The target is a head-to-tail stopper, a protein of the kind found where a phage's head joins its tail. The site combines a stretch of strands rich in basic and aromatic side chains with loops near both ends of the chain.

Target sequence: MVADYAGEPLYPGDLVNYPSRQGNGVRASDAIVRRTYFVRVEGRKFPMLKVQPTGTDSRSEKPRKTLRAEHVAATHVRLLRSNVTGEQDEGK

The binder is an antibody Fv, starting from: VH: QVQLVQSGAEVKKPGASVKVSCKASGYTFEDYYINWVRQAPGQGLEWMGEIDLEFGDTYYDEKFQGRVTMTRDTSISTAYMELSRLRSDDTAVYYCARSGLIYYTSIDYWGQGTTVTVSS VL: DIQMTQSPSFLSASVGDRVTITCRASQSFPSHLAWYQQKPEKAPKRLIYKASSLASGVPSRFSGSGSGTEFTLTISSLQPEDFATYYCQQGYIAPLTFGQGTKLEIK

Predicted starting complex, target first:
């Protein structure tokens, strides 16, 4: 199971908040989960997310220059909203 | 009018490599993932991995890690899959297949398939 | 990795029959499941995504349902063109995985 730091299950399409490094600082940034997966480190599995920043974050007065998707540890994020009724994939 | 057109059939000897191409048309190439899925004769579908066409990062099934490389060339809307150190049980039809970025990883369009035969 | 197990592996049925194919997941997820139809010598075709959403151009006799660990594909009145192999696919955790397939043949 891929879960946030509070044990809430995470799925592709969910909205999360994650720590995003921007220059010398860190922002609490909103993002949509693209993918969930595990990596193995010394035989242990660690839950990971690929997230797409939405552009909304803790520094709204200083917008992010880029919205590049990032890989983050699932245990470093917090679920904001489940999107089980999410958008259809067909024909964007 | 979305199309994925793959390169032609290949016959290879054990130990060789194969590189299959997948040319996309009818949509904005970078807005999607390409998945590679293979099917051995008489067998089911086997997912090999995916590539994010916008950023070029990949995820491979552990079974193929170290032997598979997935790339893309956005200037010609083409994805590639290279499988090295081929063995006879790599004989299969190889499909490229498009999926969405964010919500559901279902495959909405498939290429026609590329037959790769590995024999001594 | 999530294992997807289809039931039955083989099904013999007559035109007009109602057919149900089941897919069970080794882990729970809400609706990240798709169904595909594959005819001999052809690429698969998506029928259902998001567990229950009908793909464009797919006849309404096809329907999907389920959540958690059990998902079903139903054909309400089987037609001659529906004899094919059917696969489910989970979209929750990479590596993405398919069921082993259900071959649907004419009785």
């Amino acid at each position: 199971m891929v879960a946030d730091y509070a044990g809430e299950p995470l799925y592709p399409g969910d909205l999360v908040n994650y720590p995003s490094r921007q220059g010398n600082g860190v922002r609490a940034s909103d993002a949509i989960v693209r993918r969930t997966y595990f990596v193995r480190v010394e035989g242990r599995k660690f839950p990971m997310l690929k997230v797409q920043p939405t552009g909304t974050d803790s520094r709204s007065e200083k917008p992010r220059k880029t919205l590049r998707a990032e890989h983050v540890a699932a245990t470093h994020v917090r679920l904001l909203r489940s999107n089980v009724t999410g958008e259809q994939d067909e024909g964007k | 009018q979305v199309q994925l057109v793959q390169s032609g059939a290949e016959v290879k000897k054990p130990g060789a490599s194969v590189k299959v191409s997948c040319k996309a048309s009818g949509y904005t190439f970078e807005d999607y993932y390409i998945n590679w899925v293979r099917q051995a004769p008489g067998q089911g579908l086997e997912w090999m991995g995916e590539i994010d066409l916008e950023f070029g990062d990949t995820y491979y099934d552990e079974k193929f890690q170290g032997r598979v490389t997935m790339t893309r060339d956005t200037s010609i809307s083409t994805a590639y899959m290279e499988l090295s150190r081929l063995r006879s049980d790599d004989t299969a039809v190889y499909y490229c297949a498009r999926s969405g970025l964010i919500y559901y990883t279902s495959i909405d369009y498939w290429g026609q398939g590329t037959t790769v035969t590995v024999s001594s | 990795d999530i294992q997807m197990t289809q039931s039955p592996s083989f099904l013999s049925a007559s035109v007009g029959d109602r057919v149900t194919i089941t897919c069970r997941a080794s882990q729970s997820f809400p609706s990240h499941l798709a169904w595909y139809q594959q005819k001999p010598e052809k690429a698969p075709k998506r029928l259902i995504y998001k567990a229950s959403s009908l793909a464009s151009g797919v006849p309404s006799r096809f329907s999907g349902s389920g959540s958690g660990t059990e998902f079903t594909l139903t054909i309400s009145s089987l037609q001659p063109e529906d004899f094919a192999t059917y696969y489910c696919q989970q979209g929750y955790i990479a590596p993405l995985t398919f069921g082993q397939g259900t071959k649907l043949e004419i009785k």

Numbering runs sequentially along each chain rather than following an antibody scheme. All structures and binding outcomes here are computed, not measured.

In the starting model, acidic heavy-chain residues meet target R34, R35, R40 and K50 on the strands. The light chain gathers around target Y11 and P12 in the N-terminal loop, and both chains reach the target's C-terminal tail. Each design is made from the current lead, initially this starting Fv, and compared with it.

## Design 1: light F29I

With light F29I introduced, predicted affinity falls sharply. In the lead, this CDR-L1 phenylalanine rests against target Y11. The mutant yields no reliable model of the complex, so its contacts are unknown. A plausible reading is that, with the loop arranged this way, a shorter, branched side chain cannot replace the ring.

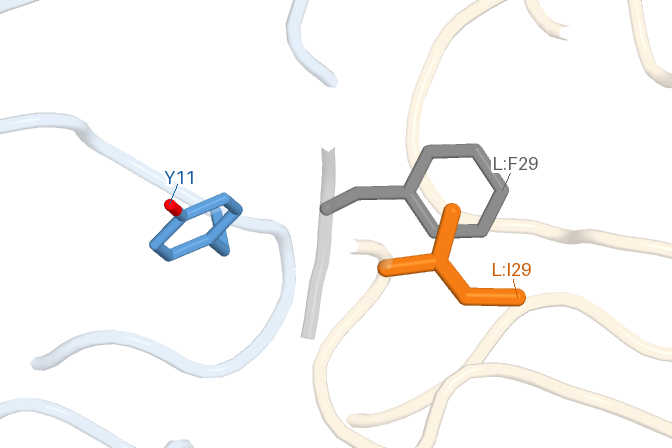
Light F29I beside target Y11, with the old side chain in gray, the new one in orange and the target in blue. The close-ups each come from a single predicted structure, whose polar contacts are dashed; the text counts only contacts that most of the models share.

## Design 2: light F29L

Modeling suggests that the binder loses affinity with light F29L. Leucine keeps no lasting hold on the target where phenylalanine meets target Y11. Elsewhere, light Y49 gains contact with target D89, and heavy T105 leaves target R35. Hydrophobicity alone seems insufficient to preserve the contact at light 29.

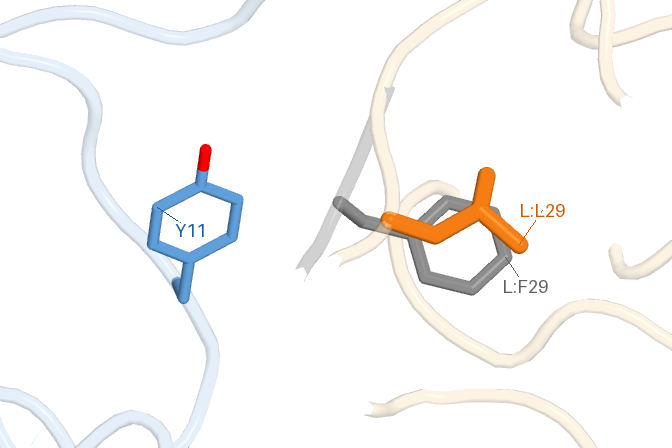
Light F29L shown with target Y11.

## Design 3: heavy Y103K/Y104K and light H32F

The mutant combining heavy Y103K/Y104K with light H32F is classed by prediction as strongly affinity-reducing. In the lead's CDR-H3, heavy Y103 lies against target G13, I32 and E87, while heavy Y104 skims the tail. Light H32, in CDR-L1, contacts target Y11 and P12 and hydrogen-bonds to the latter's backbone.

The mutant cannot be placed with confidence. Lysines give up broad aromatic surfaces, and a phenylalanine side chain cannot make histidine's hydrogen bond, but the loss cannot be assigned to any one mutation.

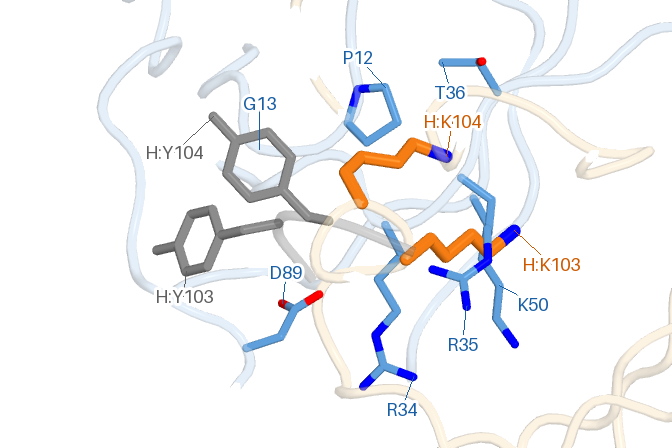
Heavy Y103K/Y104K laid onto the lead's pose, with target P12, G13, R34, R35, T36, K50 and D89.

## Design 4: light S56K

Judged against the current lead, light S56K makes essentially no difference to predicted binding. Neither serine nor lysine holds a target contact from this CDR-L2 position, so the added charge apparently finds no partner in the acidic tail. The salt bridge from heavy E54 to target R34 also disappears, at no evident net cost. The mutation is not kept.

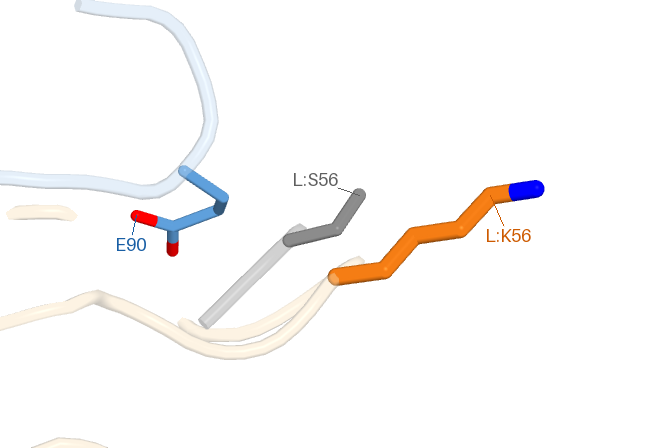
Light S56K shown with target E90.

## Design 5: light Y92Q

The complex bearing light Y92Q is predicted to be looser than the lead's. This CDR-L3 tyrosine sits against target Y11, hydrogen-bonds to the backbone of target V2, and uses its own backbone to bond with target T36. Glutamine retains only the first contact.

Light F29 and H32 also lose their packing with target Y11, and light H32 loses its bond to target P12, although light K50 gains contact with target E87. The tyrosine probably helps organize its neighbors around the N-terminal loop.

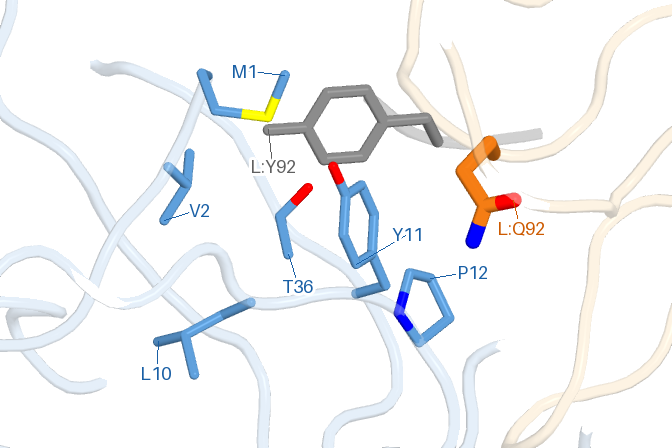
Light Y92Q among target M1, V2, L10, Y11, P12 and T36.

## Design 6: heavy D52R/I102E/D108K

With heavy D52R/I102E/D108K introduced, computed affinity drops steeply. In the lead, heavy D52 in CDR-H2 forms salt bridges with target R34 and K50. In CDR-H3, heavy I102 rests on target I32, and heavy D108 only brushes target E90.

No trustworthy pose emerges for the mutant. Arginine would face positive charges and glutamate would replace a hydrophobic contact, so both are reasonable suspects, though this design separates none of the three effects.

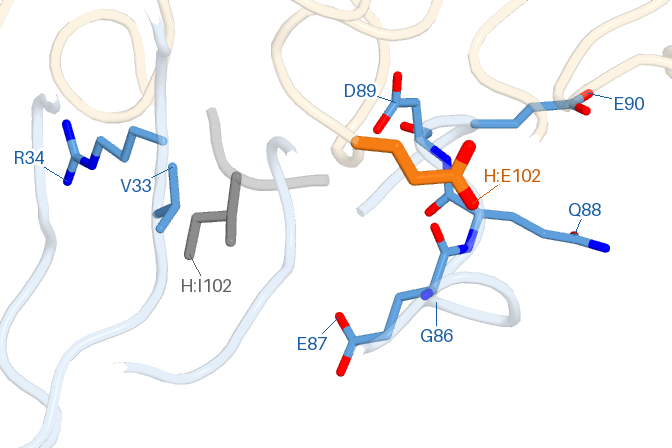
Heavy I102E laid onto the lead's pose, with target V33, R34 and G86 through E90.

## Design 7: heavy E54Q

Modeling suggests that the binder gains affinity with heavy E54Q. The CDR-H2 glutamate forms a salt bridge with target R34, whereas glutamine has no persistent target contact, so the contacts do not explain the gain. One possibility is that removing a charge eases repulsion near heavy D52 and D57. This design becomes the current lead.

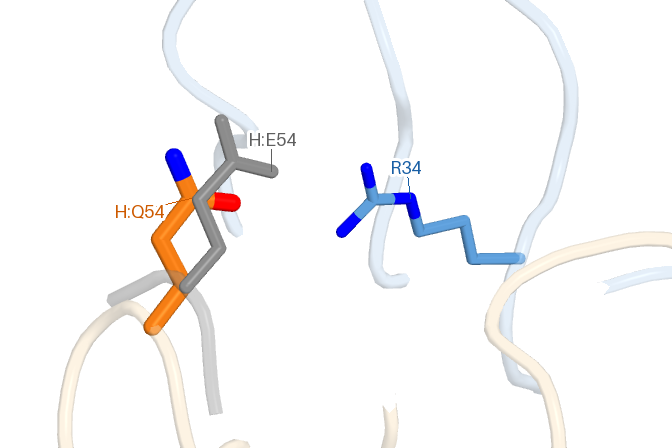
Heavy E54Q shown with target R34.

## Design 8: light G91Y

Light G91Y is classed by prediction as affinity-neutral. The CDR-L3 glycine only grazes target P12, while tyrosine lies against target E87 and hydrogen-bonds to it.

The pose shifts as well. Heavy Y33 and I102 gain hydrogen bonds to target R34, and heavy F55 meets target Q52, but bonds from heavy Y33, D57 and G100 to target K50, H71 and R35, respectively, are lost. Gains and losses seem to cancel, and the lead stays.

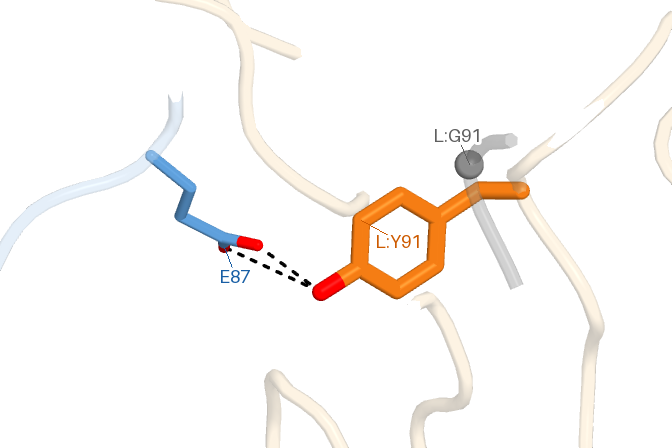
Light G91Y shown with target E87.

## Design 9: heavy F55D

Judged against the current lead, heavy F55D leaves predicted binding about the same. This CDR-H2 position trades packing against target R68 for a salt bridge with target K50. Heavy Q54 gains a hydrogen bond to target R34, while heavy Y33 loses its bond to target K50 and heavy I102 leaves target T85. Aspartate suits this basic patch, but the exchange appears even, and the lead is unchanged.

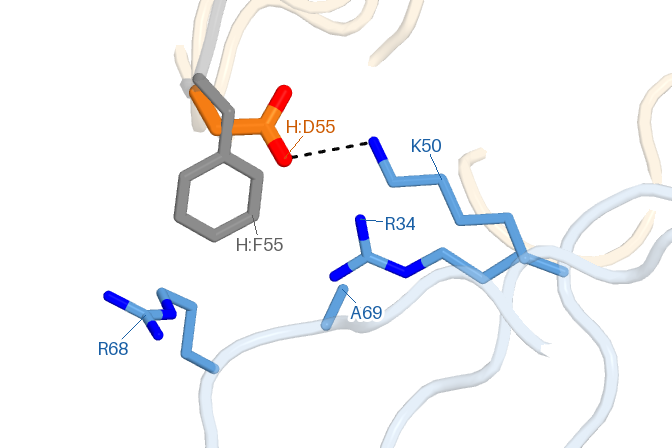
Heavy F55D with target R34, K50, R68 and A69.

## Design 10: light F29I

With light F29I, now alongside heavy E54Q, the complex is expected to be much looser than the lead's. Isoleucine fails to keep the ring's contact with target Y11, and light H32 loses its hydrogen bond to the target P12 backbone. New contacts from light Y92 to target L10 and P12, and from heavy Y104 to target E87, apparently do not compensate.

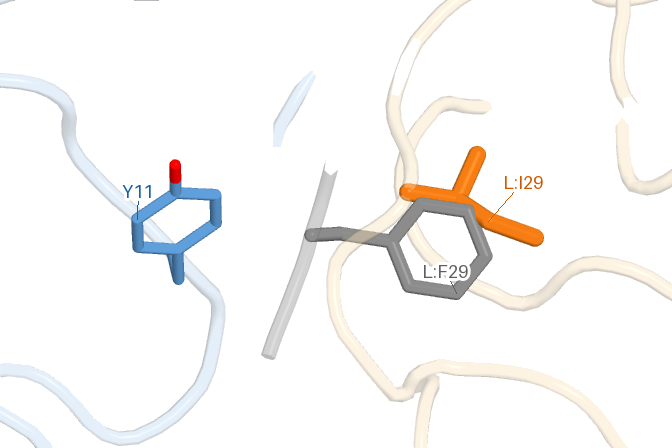
Light F29I shown with target Y11.

## Design 11: light P30G

With light P30G introduced, modeled affinity falls a long way. The CDR-L1 proline presses against target Y11, which glycine hardly reaches. Light F29 loses that tyrosine too, light I93 exchanges target V2 for Y37, and heavy S99 gains a hydrogen bond to target R35. In this lead, proline may supply both a packing surface and the rigidity that positions the neighboring ring.

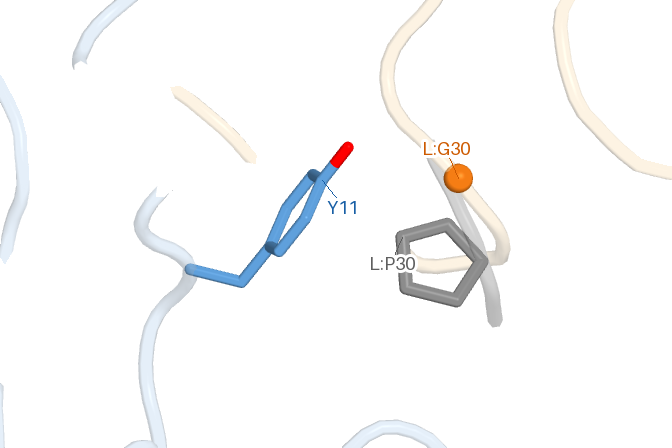
Light P30G shown with target Y11.

## Design 12: light F29L

Modeling suggests a large loss of affinity when light F29L is made on the heavy E54Q lead. Leucine again has no stable target contact, and no other contact changes. That points to the packing between phenylalanine and target Y11 as important in this arrangement of the interface.

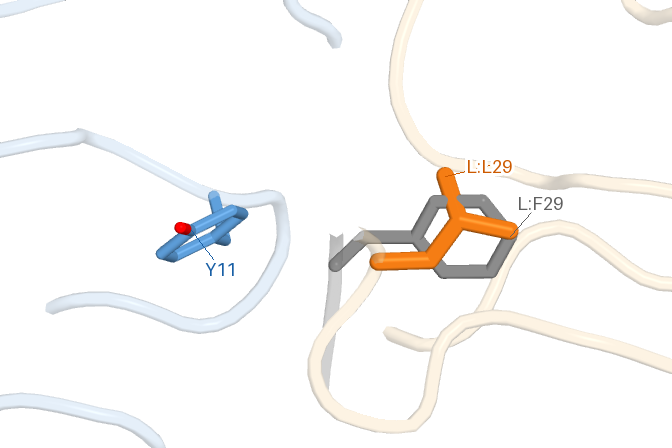
Light F29L beside target Y11.

## Design 13: light H32W

Light H32W is classed by prediction as strongly affinity-reducing. Tryptophan still lies against target Y11 and P12, but lacks histidine's hydrogen bond to the target backbone. Light F29 also comes off target Y11, and heavy I102 off target T85. The larger ring probably disturbs the close fit of CDR-L1.

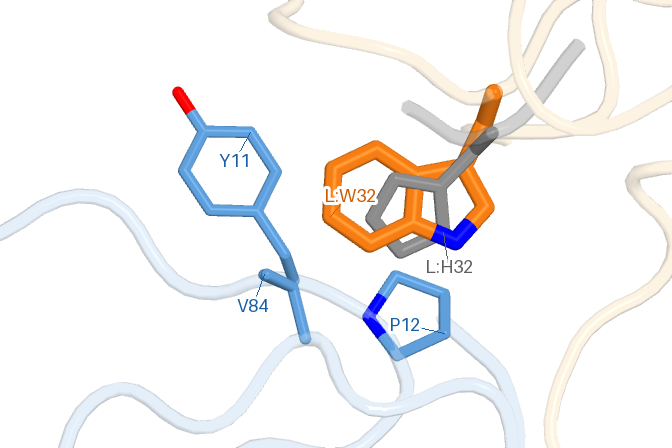
Light H32W with target Y11, P12 and V84.

## Design 14: heavy F55D and light P30G/G91Y

Judged against the current lead, heavy F55D with light P30G/G91Y improves predicted binding. Heavy D55 gives up the packing against target R68 for a salt bridge with target K50. Light Y91 packs and hydrogen-bonds with target E87, where glycine only grazes target P12. Light G30 surrenders proline's packing and merely brushes target M1 and Y11.

The pose shifts, with heavy Y33 and Q54 bonding to target R34 and heavy D57 settling against target K50. Heavy Y33 loses its bond to target K50, and the heavy G100 and L101 backbones lose theirs to target R35.

Made singly on the same lead, two of these mutations are neutral and one is very harmful, so the gain belongs to the combination. Perhaps the shifted pose relies less on CDR-L1. All three carry forward in the new lead.

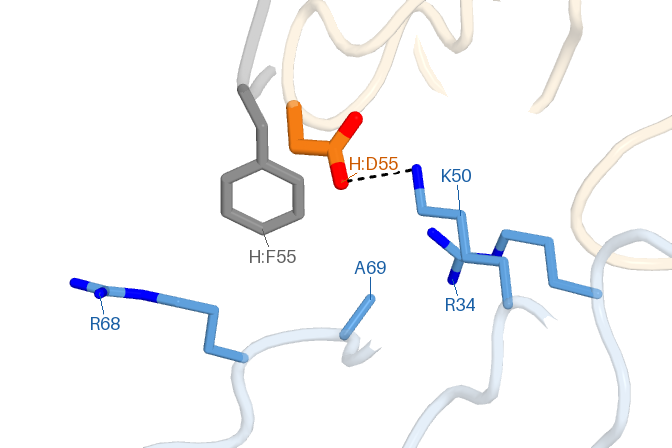
Heavy F55D shown with target R34, K50, R68 and A69.

## Design 15: light F29I

The complex with light F29I added to this lead is predicted to be tighter. Here the phenylalanine only skims target M1 and Y11, so there is little packing to lose, and isoleucine likewise just brushes target Y11. Light Q27 gains a hydrogen bond to the target M1 backbone, and light S53 one to target D89. Light Y92 trades packing against target V2 for T36, and light D1 loses a salt bridge with target K45.

The mutation that is so costly in designs 1 and 10 may help here indirectly, by letting the light chain settle once the ring is no longer engaged. It is kept.

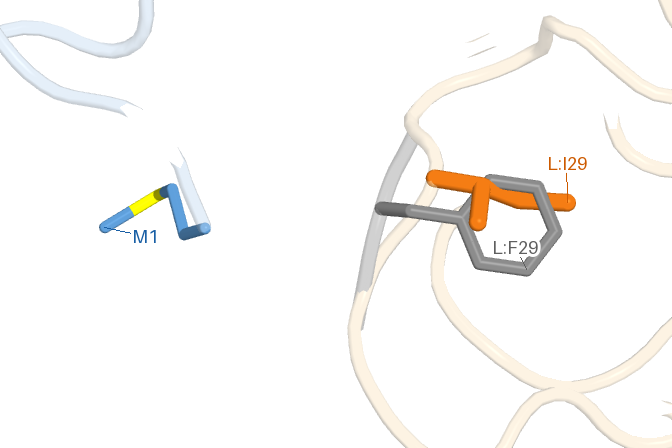
Light F29I shown with target M1.

## The resulting binder

Design 15 is the best overall, carrying heavy E54Q/F55D and light F29I/P30G/G91Y. It is predicted to bind far better than the starting Fv, and its interface is modeled with confidence.

Final sequence: VH: QVQLVQSGAEVKKPGASVKVSCKASGYTFEDYYINWVRQAPGQGLEWMGEIDLQDGDTYYDEKFQGRVTMTRDTSISTAYMELSRLRSDDTAVYYCARSGLIYYTSIDYWGQGTTVTVSS VL: DIQMTQSPSFLSASVGDRVTITCRASQSIGSHLAWYQQKPEKAPKRLIYKASSLASGVPSRFSGSGSGTEFTLTISSLQPEDFATYYCQQYYIAPLTFGQGTKLEIK

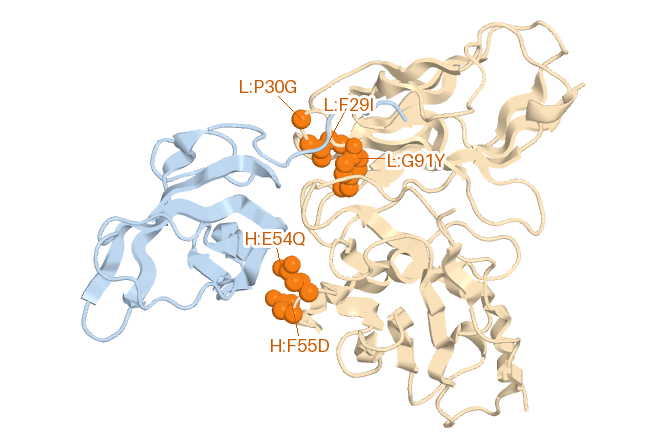
The whole final complex, with the target in pale blue, the binder in pale orange and side chains that differ from the start as orange spheres.

## What this target wants

Along the basic strands, the predictions favor acidic partners: heavy E50 for target R35, heavy D52 for target R34 and K50, heavy D55 and D57 for target K50, and heavy E62 for target R40. More charge is not always better, since neutral glutamine is preferred to glutamate at heavy 54.

Around target Y11 and P12, the models favor rings, with tyrosine at light 92 and histidine at light 32. Heavy Y104 links that loop to target R35 and the tail, while light I93 supplies hydrophobic packing against target V2, Y37 and F38. The acidic tail takes basic and hydrogen-bonding side chains, with light R46 and Y91 at target E87, and light K50 and S53 at target D89.

The predictions argue against glutamine at light 92, tryptophan at light 32, and the grouped charge changes tried in the heavy loops. Light 29 and 30 depend on context. Phenylalanine and proline are favored while they pack against target Y11, whereas isoleucine and glycine do well only in the shifted pose that includes heavy D55 and light Y91.